# Shaping a helical minibinder against a bacterial GFA protein

A tryptophan on a short helix near the C-terminus is the most distinctive residue of this site on bacterial glutathione-dependent formaldehyde-activating protein (GFA). The site also takes in several strands and loops, and the starting design was a three-helix minibinder of 73 residues.

Target sequence: MAFKTYQGGCHCGAVRFAVRVDRHEVVDCNCSICQKKGFLHLIVPPEQFELIQGADALSTYTFNTGIAKHHFCSTCGIHPFYRPRSHPDQYDVNARCLDNDAVQQFAIKPFDGKNWEQNLDSIR

Starting binder sequence: GIRESFRRLRRLVERYVEYPEQRRQMLRELRRFEREVLELEEEDPEAAERRLERVEEEYRHAIFEAALAEAQQ

In silico complex, binder last:
Amino acid sequence: MAFKTYQGGCHCGAVRFAVRVDRHEVVDCNCSICQKKGFLHLIVPPEQFELIQGADALSTYTFNTGIAKHHFCSTCGIHPFYRPRSHPDQYDVNARCLDNDAVQQFAIKPFDGKNWEQNLDSIR
Amino acid sequence: GIRESFRRLRRLVERYVEYPEQRRQMLRELRRFEREVLELEEEDPEAAERRLERVEEEYRHAIFEAALAEAQQ
Repeated sequence: MAFKTYQGGCHCGAVRFAVRVDRHEVVDCNCSICQKKGFLHLIVPPEQFELIQGADALSTYTFNTGIAKHHFCSTCGIHPFYRPRSHPDQYDVNARCLDNDAVQQFAIKPFDGKNWEQNLDSIR
Repeated sequence: GIRESFRRLRRLVERYVEYPEQRRQMLRELRRFEREVLELEEEDPEAAERRLERVEEEYRHAIFEAALAEAQQ
């Protein structure tokens, strides 16, 4: 299986990461938080992700019940990645944060989070 | 109704959150939030409706992430 390595990060450079990708597909959810973040979901297992720098530059945003934790760069506000609460061993990477506009190499699959219950099986 | 909404969310967590520890934690949270929303409804029904909507939004997102993470494995 062929892996391609991408680097990425926030806008100001304080947060940097590398991700190895063997499937070039991301999901664009139209729910409120995903749209406002501009987040294109690229979920990878931990062996495919490395935080190069900036662990101390990440802040955490919570909302509603306070249970979901969304990481962002404390300097520039960009959401480069986080860990899903349901799968804390994995990384959810914002493909828009990949260097050199590498997101254009990915197929973007829309997900209608406003009618999400009927559509959940379509992403499995 | 409030109880029906929480039953639906619990059913979806059971279906899509495969890691047992995270599933159990989410189910415990949903039972707690149900009690809180039902208690709030007795005193402030409008606030209870807003709280239910916020809980639903957060868990819809969490269930979406779980389904996506399972599909990527």

All structures and binding changes described here came from computational prediction, and none was measured. A script chose the substitutions, which are numbered along the binder, and each trial was compared with the best design so far.

## 1. Positions 22, 29, 33 and 60

In silico, Q to E at position 22, E to Q at 29, F to H at 33 and R to Q at 60 sharply lowered affinity. No reliable pose emerged. In the starting design, binder E29 had formed a salt bridge with target R85, and binder F33 had rested on target T65 and I67. Neutralizing the first and making the second more polar may have loosened helix 2.

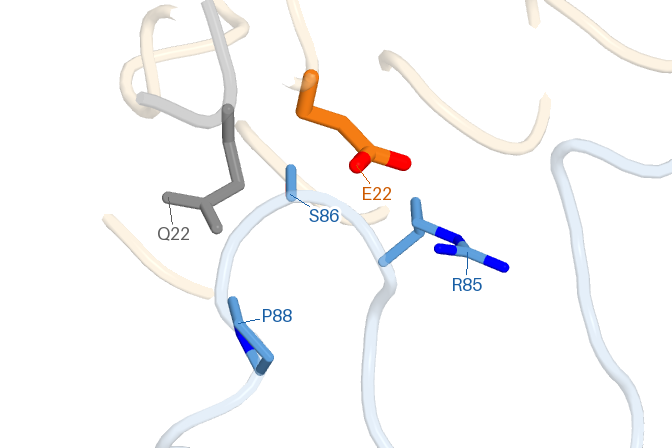
Q to E at position 22 near target R85, S86 and P88, with the old side chain gray, the new one orange and target residues blue. In every panel, a dashed line is a polar contact in that particular model; some don't hold up in repeat predictions, and the text doesn't count them.

## 2. Positions 16, 33, 62 and 69

Y to K at position 16, F to M at 33, and A to K at both 62 and 69 shifted predicted binding unfavorably. The pose was again uncertain. Binder Y16 had lain against target L120 and R124, and binder A62 against target R85, so two of the new lysines risked repulsion from arginines.

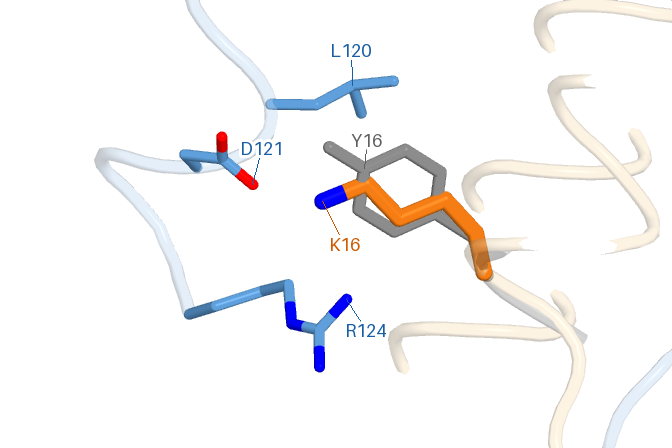
Y to K at position 16, overlaid on the earlier design's pose, with target L120, D121 and R124.

## 3. Positions 58, 59, 64 and 66

Introduced into this binder, E to V at position 58, Y to F at 59, F to L at 64 and A to M at 66 were a major predicted setback. The complex could not be modelled with confidence. Binder E58 had hydrogen-bonded to the backbone of target T65, I67 and A68, which a valine side chain cannot do. Leucine may also have underfilled the space that binder F64 occupied among target V27, C29, H41, F111 and I123.

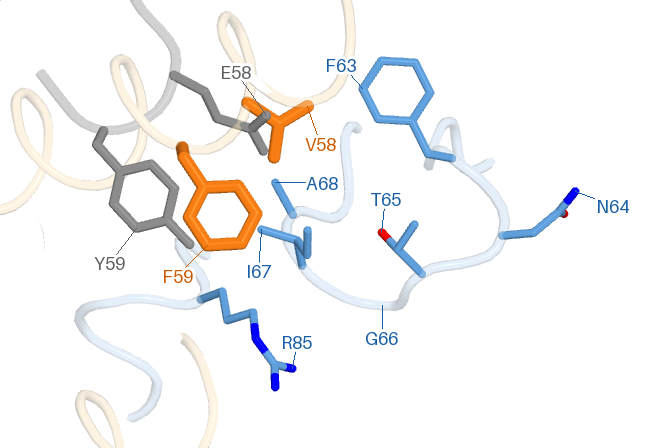
E to V at position 58 and Y to F at 59, beside the target loop from F63 to A68 and R85.

## 4. Positions 54, 62 and 70

In the model, R to K at position 54, A to D at 62 and E to A at 70 raised affinity, and all three were carried forward. The aspartate on helix 3 added a salt bridge to target R85, a plausible source of the gain, though it was not tested alone. Binder K54 kept its backbone hydrogen bond to target N64. The alanine gave up a hydrogen bond to target H87, but binder E18 formed one instead.

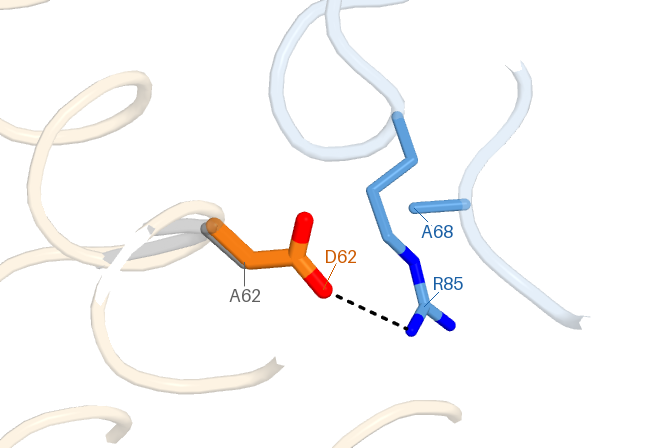
A to D at position 62, with target A68 and R85.

## 5. Positions 15, 19, 54 and 62

R to E at position 15, Y to N at 19, K to E at 54 and D to E at 62, when placed in the best design so far, shifted predicted binding strongly for the worse. Position 15 traded its salt bridge with target D121 for a like-charge pairing. In the binder's first loop, asparagine lost the tyrosine's contacts with target H87 and D89. Binder E54 no longer hydrogen-bonded to target N64, although E62 still paired with target R85.

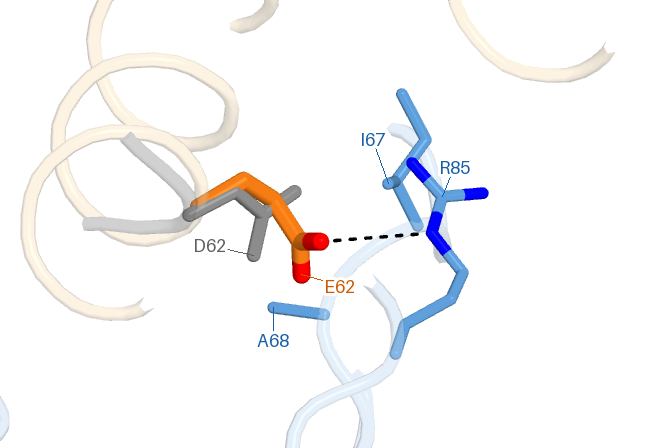
D to E at position 62, with target I67, A68 and R85.

## 6. Positions 54, 59 and 60

Together, K to F at position 54, Y to M at 59 and R to Y at 60 were a large setback for computed binding. Binder F54 touched target F63 and N64, and Y60 still met target W116. However, binder residues 54 and 57 lost their hydrogen bonds to target N64, and binder E58 lost one to the target T65 backbone. Nonpolar contact apparently could not replace this polar network.

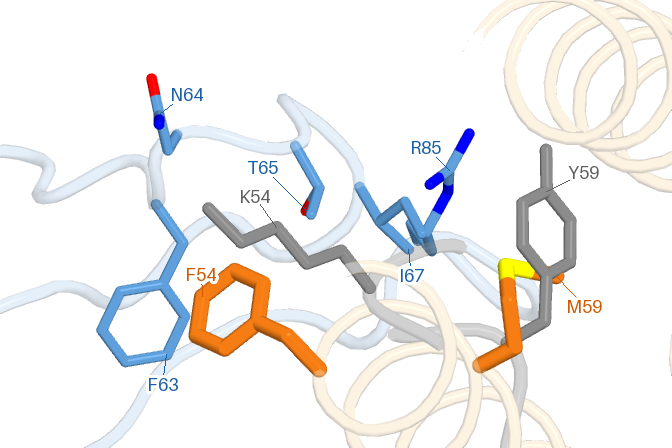
K to F at position 54 and Y to M at 59, with target F63, N64, T65, I67 and R85.

## 7. Positions 12, 18, 26 and 60

In silico, L to F at position 12, E to T at 18, M to F at 26 and R to V at 60 increased affinity, and all four were retained. On helix 1, F12 reached target L120 as well as W116 and E117. On helix 2, F26 lay against target R85 and S86, where methionine had by then only grazed R85. Binder T18 preserved the hydrogen bond to target H87, and V60 the contact with target W116. Broader coverage by the two rings probably contributed.

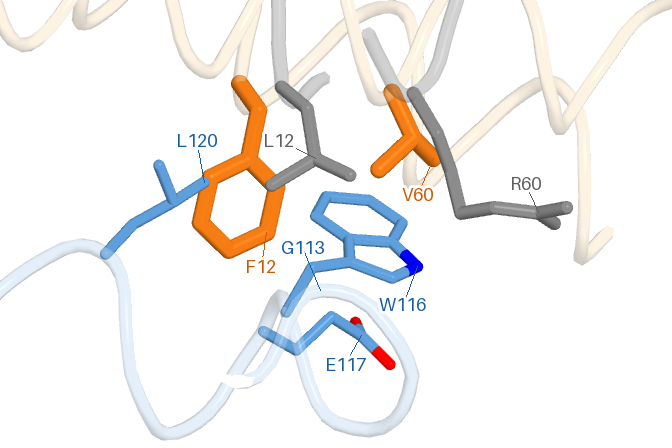
L to F at position 12 and R to V at 60, with target G113, W116, E117 and L120.

## 8. Positions 16 and 63

Y to L at position 16 and I to R at 63 moved predicted binding steeply downward. Both new side chains left target L120 for W116, and position 16 lost its hydrogen bond to target D121. Binder R8 also lost its salt bridge with target E117, although binder R15 gained one. The pattern suggested that the binder had slipped along the target helix.

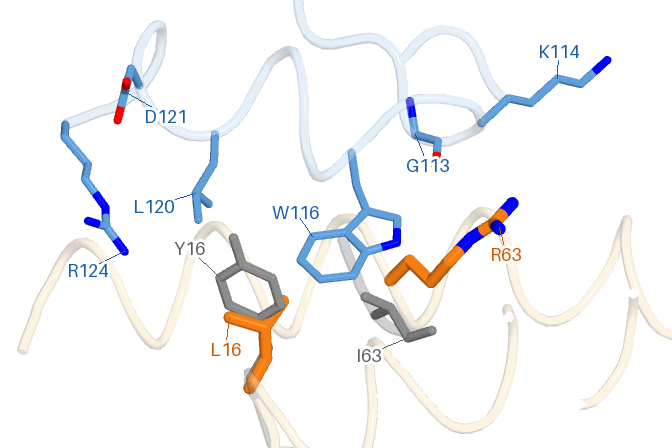
Y to L at position 16 and I to R at 63, with target W116, L120, D121 and R124.

## 9. Positions 29, 33, 54 and 58

Introduced together, E to D at position 29, F to L at 33, K to Q at 54 and E to H at 58 were a severe predicted setback. Binder D29 kept the salt bridge to target R85, and L33 still touched target I67. Histidine, however, made none of the glutamate's hydrogen bonds to target T65 and A68, and binder residues 54 and 57 lost theirs to target N64. As in trial 6, a weakened hold on this loop was the likely cause.

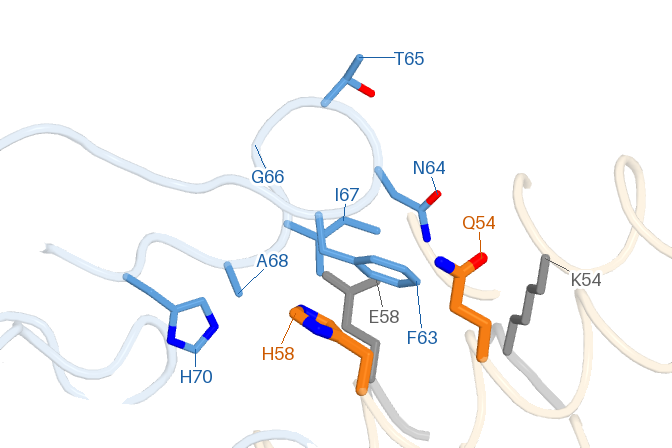
E to H at position 58 and K to Q at 54, with the target loop from F63 to A68 and H70.

## 10. Positions 15, 60 and 70

In the model, R to E at position 15, V to Q at 60 and A to E at 70 scarcely altered affinity, and they were not adopted. Binder E15 sat near the like charge of target D121 but paired with target R124. Binder Q60 hydrogen-bonded to the backbone of target G113, and binder E70 to target H87, which binder T18 released. Gains and losses seemed to cancel, suggesting that E15 alone did not explain trial 5.

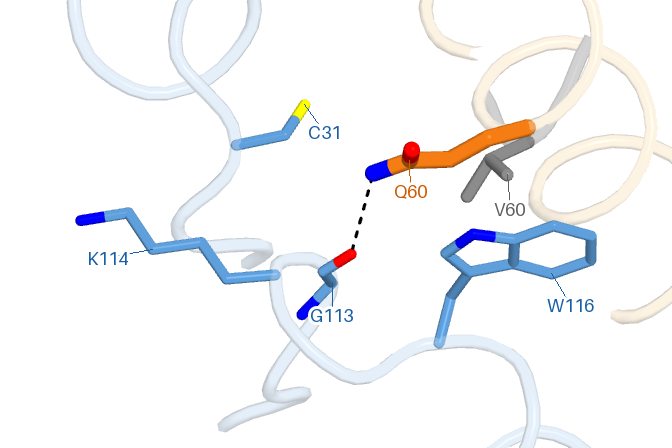
V to Q at position 60, with target C31, G113, K114 and W116.

## 11. Positions 12, 60, 65 and 67

F to Y at position 12, V to P at 60, E to Q at 65 and A to Y at 67 shifted predicted binding very unfavorably. The new contacts did not explain this: binder Y12 added hydrogen bonds to target E117 and D121, Q65 added one to target D92, and Y67 reached target F111 and L120. Binder R15 and Y16 did lose their bonds to target D121, and proline, lacking a backbone NH, may have strained helix 3.

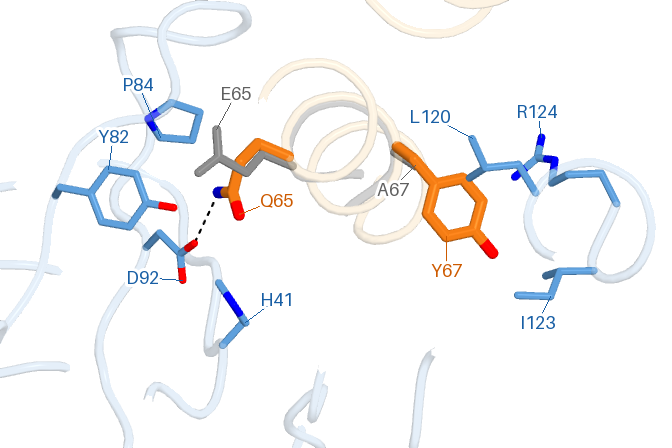
E to Q at position 65 and A to Y at 67, with target H41, Y82, P84, D92, L120 and I123.

## 12. Positions 22 and 65

Introduced into this binder, Q to E at position 22 and E to V at 65 were a predicted improvement, and both were kept. Binder E22 touched target S86 and P88, as glutamine had. Valine gave up a hydrogen bond to target Y82 but still met target P84, and it removed a negative charge from beside target D92. That relief may have outweighed the lost bond, although neutral glutamine had not rescued the combination in trial 11.

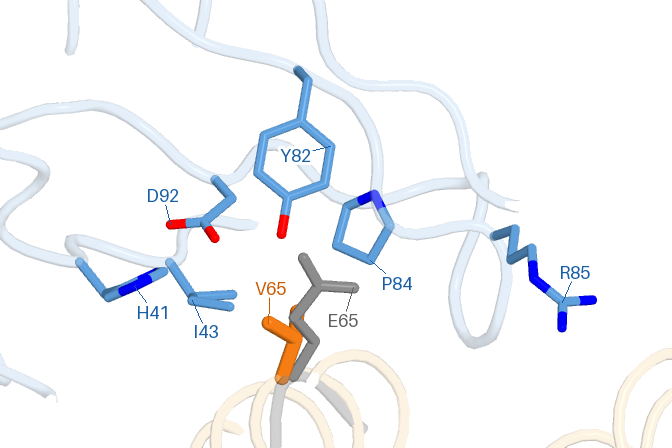
E to V at position 65, with target H41, I43, Y82, P84, R85 and D92.

## 13. Positions 8, 29, 64 and 65

In silico, R to K at position 8, E to R at 29, F to H at 64 and V to S at 65 greatly reduced affinity. No dependable pose was obtained. Binder R29 would have faced target R85 with the same charge, while histidine and serine brought polar groups to the largely nonpolar surface around target V27, F111 and P84. Either change could have disrupted docking.

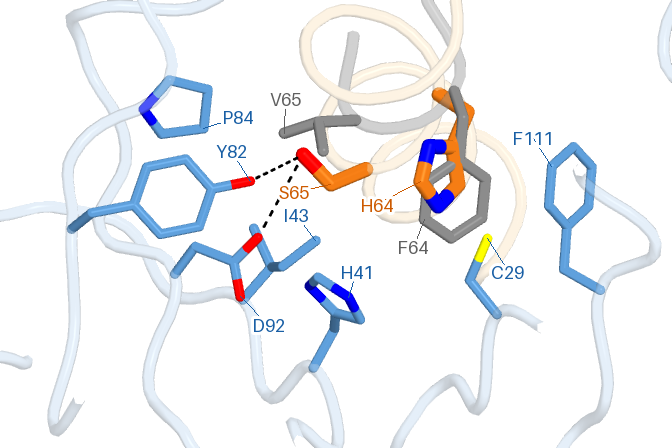
F to H at position 64 and V to S at 65, with target C29, H41, I43, Y82, P84 and F111.

## 14. Positions 19, 60 and 62

Y to N at position 19, V to K at 60 and D to E at 62, placed in the best design so far, shifted computed binding sharply for the worse. Asparagine again failed to reach target H87, P88 and D89. Binder K60 stayed on target W116, but E62 lost the salt bridge to target R85. Since that bridge had survived in trial 5, the missing tyrosine was the more consistent explanation, though it was never isolated.

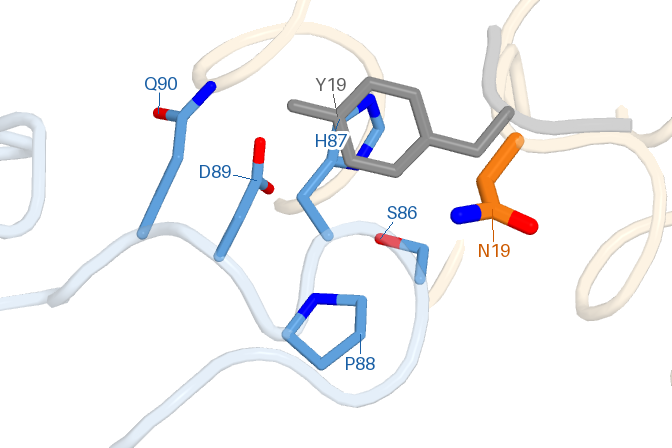
Y to N at position 19, with target S86, H87, P88, D89 and Q90.

## 15. Positions 22, 57, 60 and 70

As a group, E to S at position 22, E to D at 57, V to Q at 60 and A to V at 70 were a setback for predicted binding. Binder S22 gained a hydrogen bond to the target R85 backbone but left P88. Binder D57, apparently too short, lost the glutamate's contacts with target F63 and N64. Positions 60 and 70 changed little at the interface.

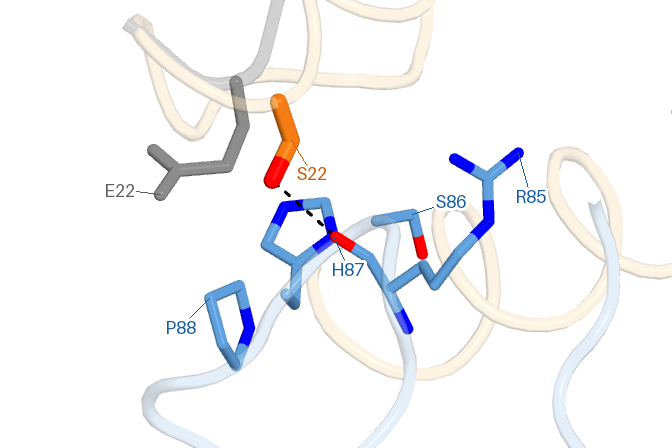
E to S at position 22, with target R85, S86, H87 and P88.

## 16. Positions 12, 22, 54 and 70

In the model, F to M at position 12, E to Q at 22, K to R at 54 and A to Q at 70 lowered affinity. Methionine no longer reached target D121, while the other three behaved much like their predecessors. Binder T18 lost its hydrogen bond to target H87 and binder I63 left target L120, but contacts formed elsewhere, leaving the cause unclear.

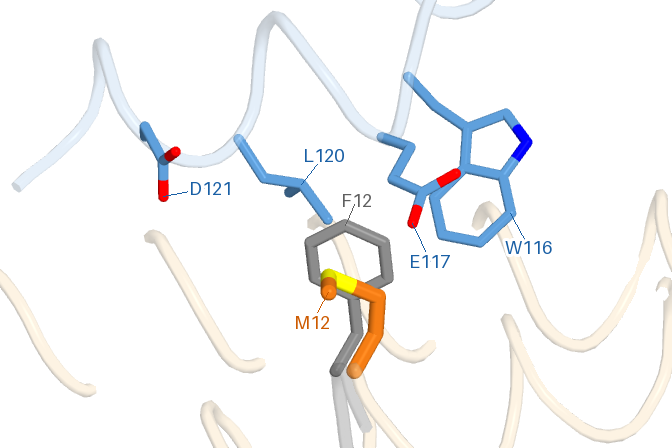
F to M at position 12, with target W116, E117, L120 and D121.

## 17. Positions 29, 33, 72 and 73

E to K at position 29, F to A at 33, Q to R at 72 and Q to F at 73 shifted predicted binding strongly downward. Lysine hydrogen-bonded to the target T65 backbone but forfeited the salt bridge with target R85, and alanine left target I67. At the binder's C-terminus, R72 only brushed target I43 and F73 found no stable partner. The losses on helix 2 probably mattered most.

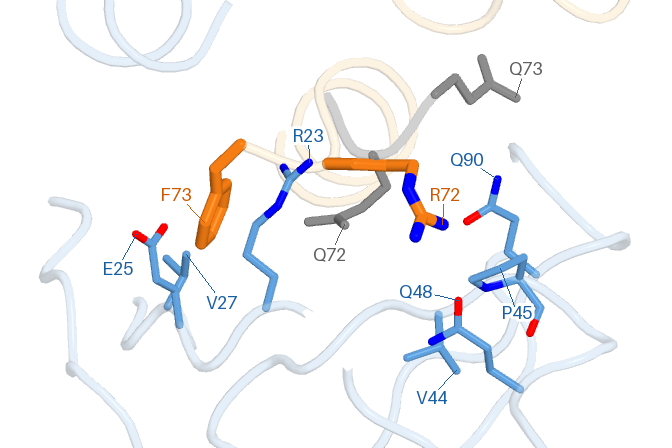
Q to R at position 72 and Q to F at 73, with target R23, E25, V27, V44, P45 and Q90.

## 18. Positions 17 and 66

Introduced into this binder, V to T at position 17 and A to N at 66 were a large predicted setback. The pose became unreliable. Binder V17 had touched target S86, and binder A66 had lain just off target S86 and H87. Such slight contacts did not explain the result, though there may have been little room for polar groups there.

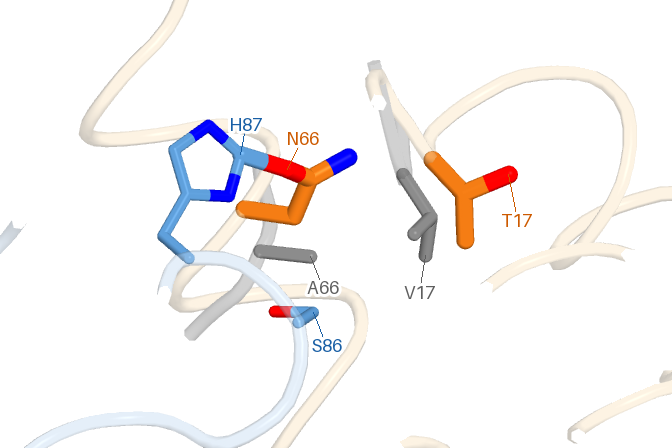
A to N at position 66 and V to T at 17, with target S86 and H87.

## What the predictions favor

The best design overall came from trial 12 and also carried the substitutions of trials 4 and 7. Its interface was modelled confidently, and its predicted binding was far better than at the start.

Final binder sequence: GIRESFRRLRRFVERYVTYPEERRQFLRELRRFEREVLELEEEDPEAAERRLEKVEEEYVHDIFVAALAAAQQ

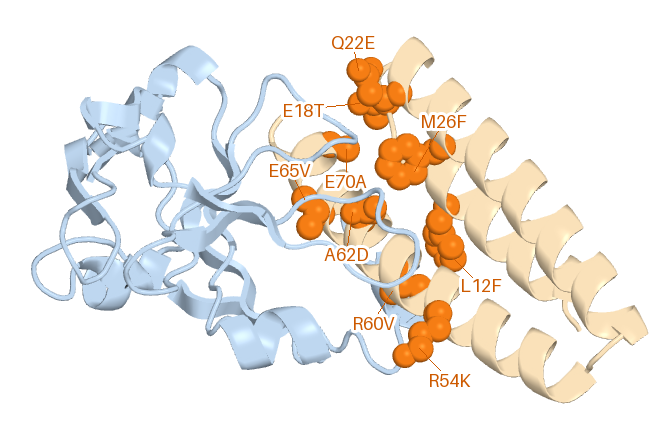
The final complex, with the target pale blue, the binder pale orange and side chains differing from the start as orange spheres.

Because substitutions came in groups, the preferences at single positions remained inferences. The predictions favored aromatic residues at binder positions 12 and 16 against the target's W116 and L120 helix, at 19 and 26 along its R85 to D89 loop, and at 33 on target I67. Binder F64 and L68 covered the target's strands, with a small nonpolar residue at 65 beside target P84. Acidic residues suited positions 29 and 62, opposite target R85, and glutamates at 57 and 58 held the target's N64 to A68 loop through hydrogen bonds.

The predictions argued against positive charge facing target R85, negative charge beside target D92, proline within helix 3, and polar replacements at binder positions 17, 64 and 66. Above all, they favored preserving the hydrogen bonds of binder E58 and the reach of binder Y19.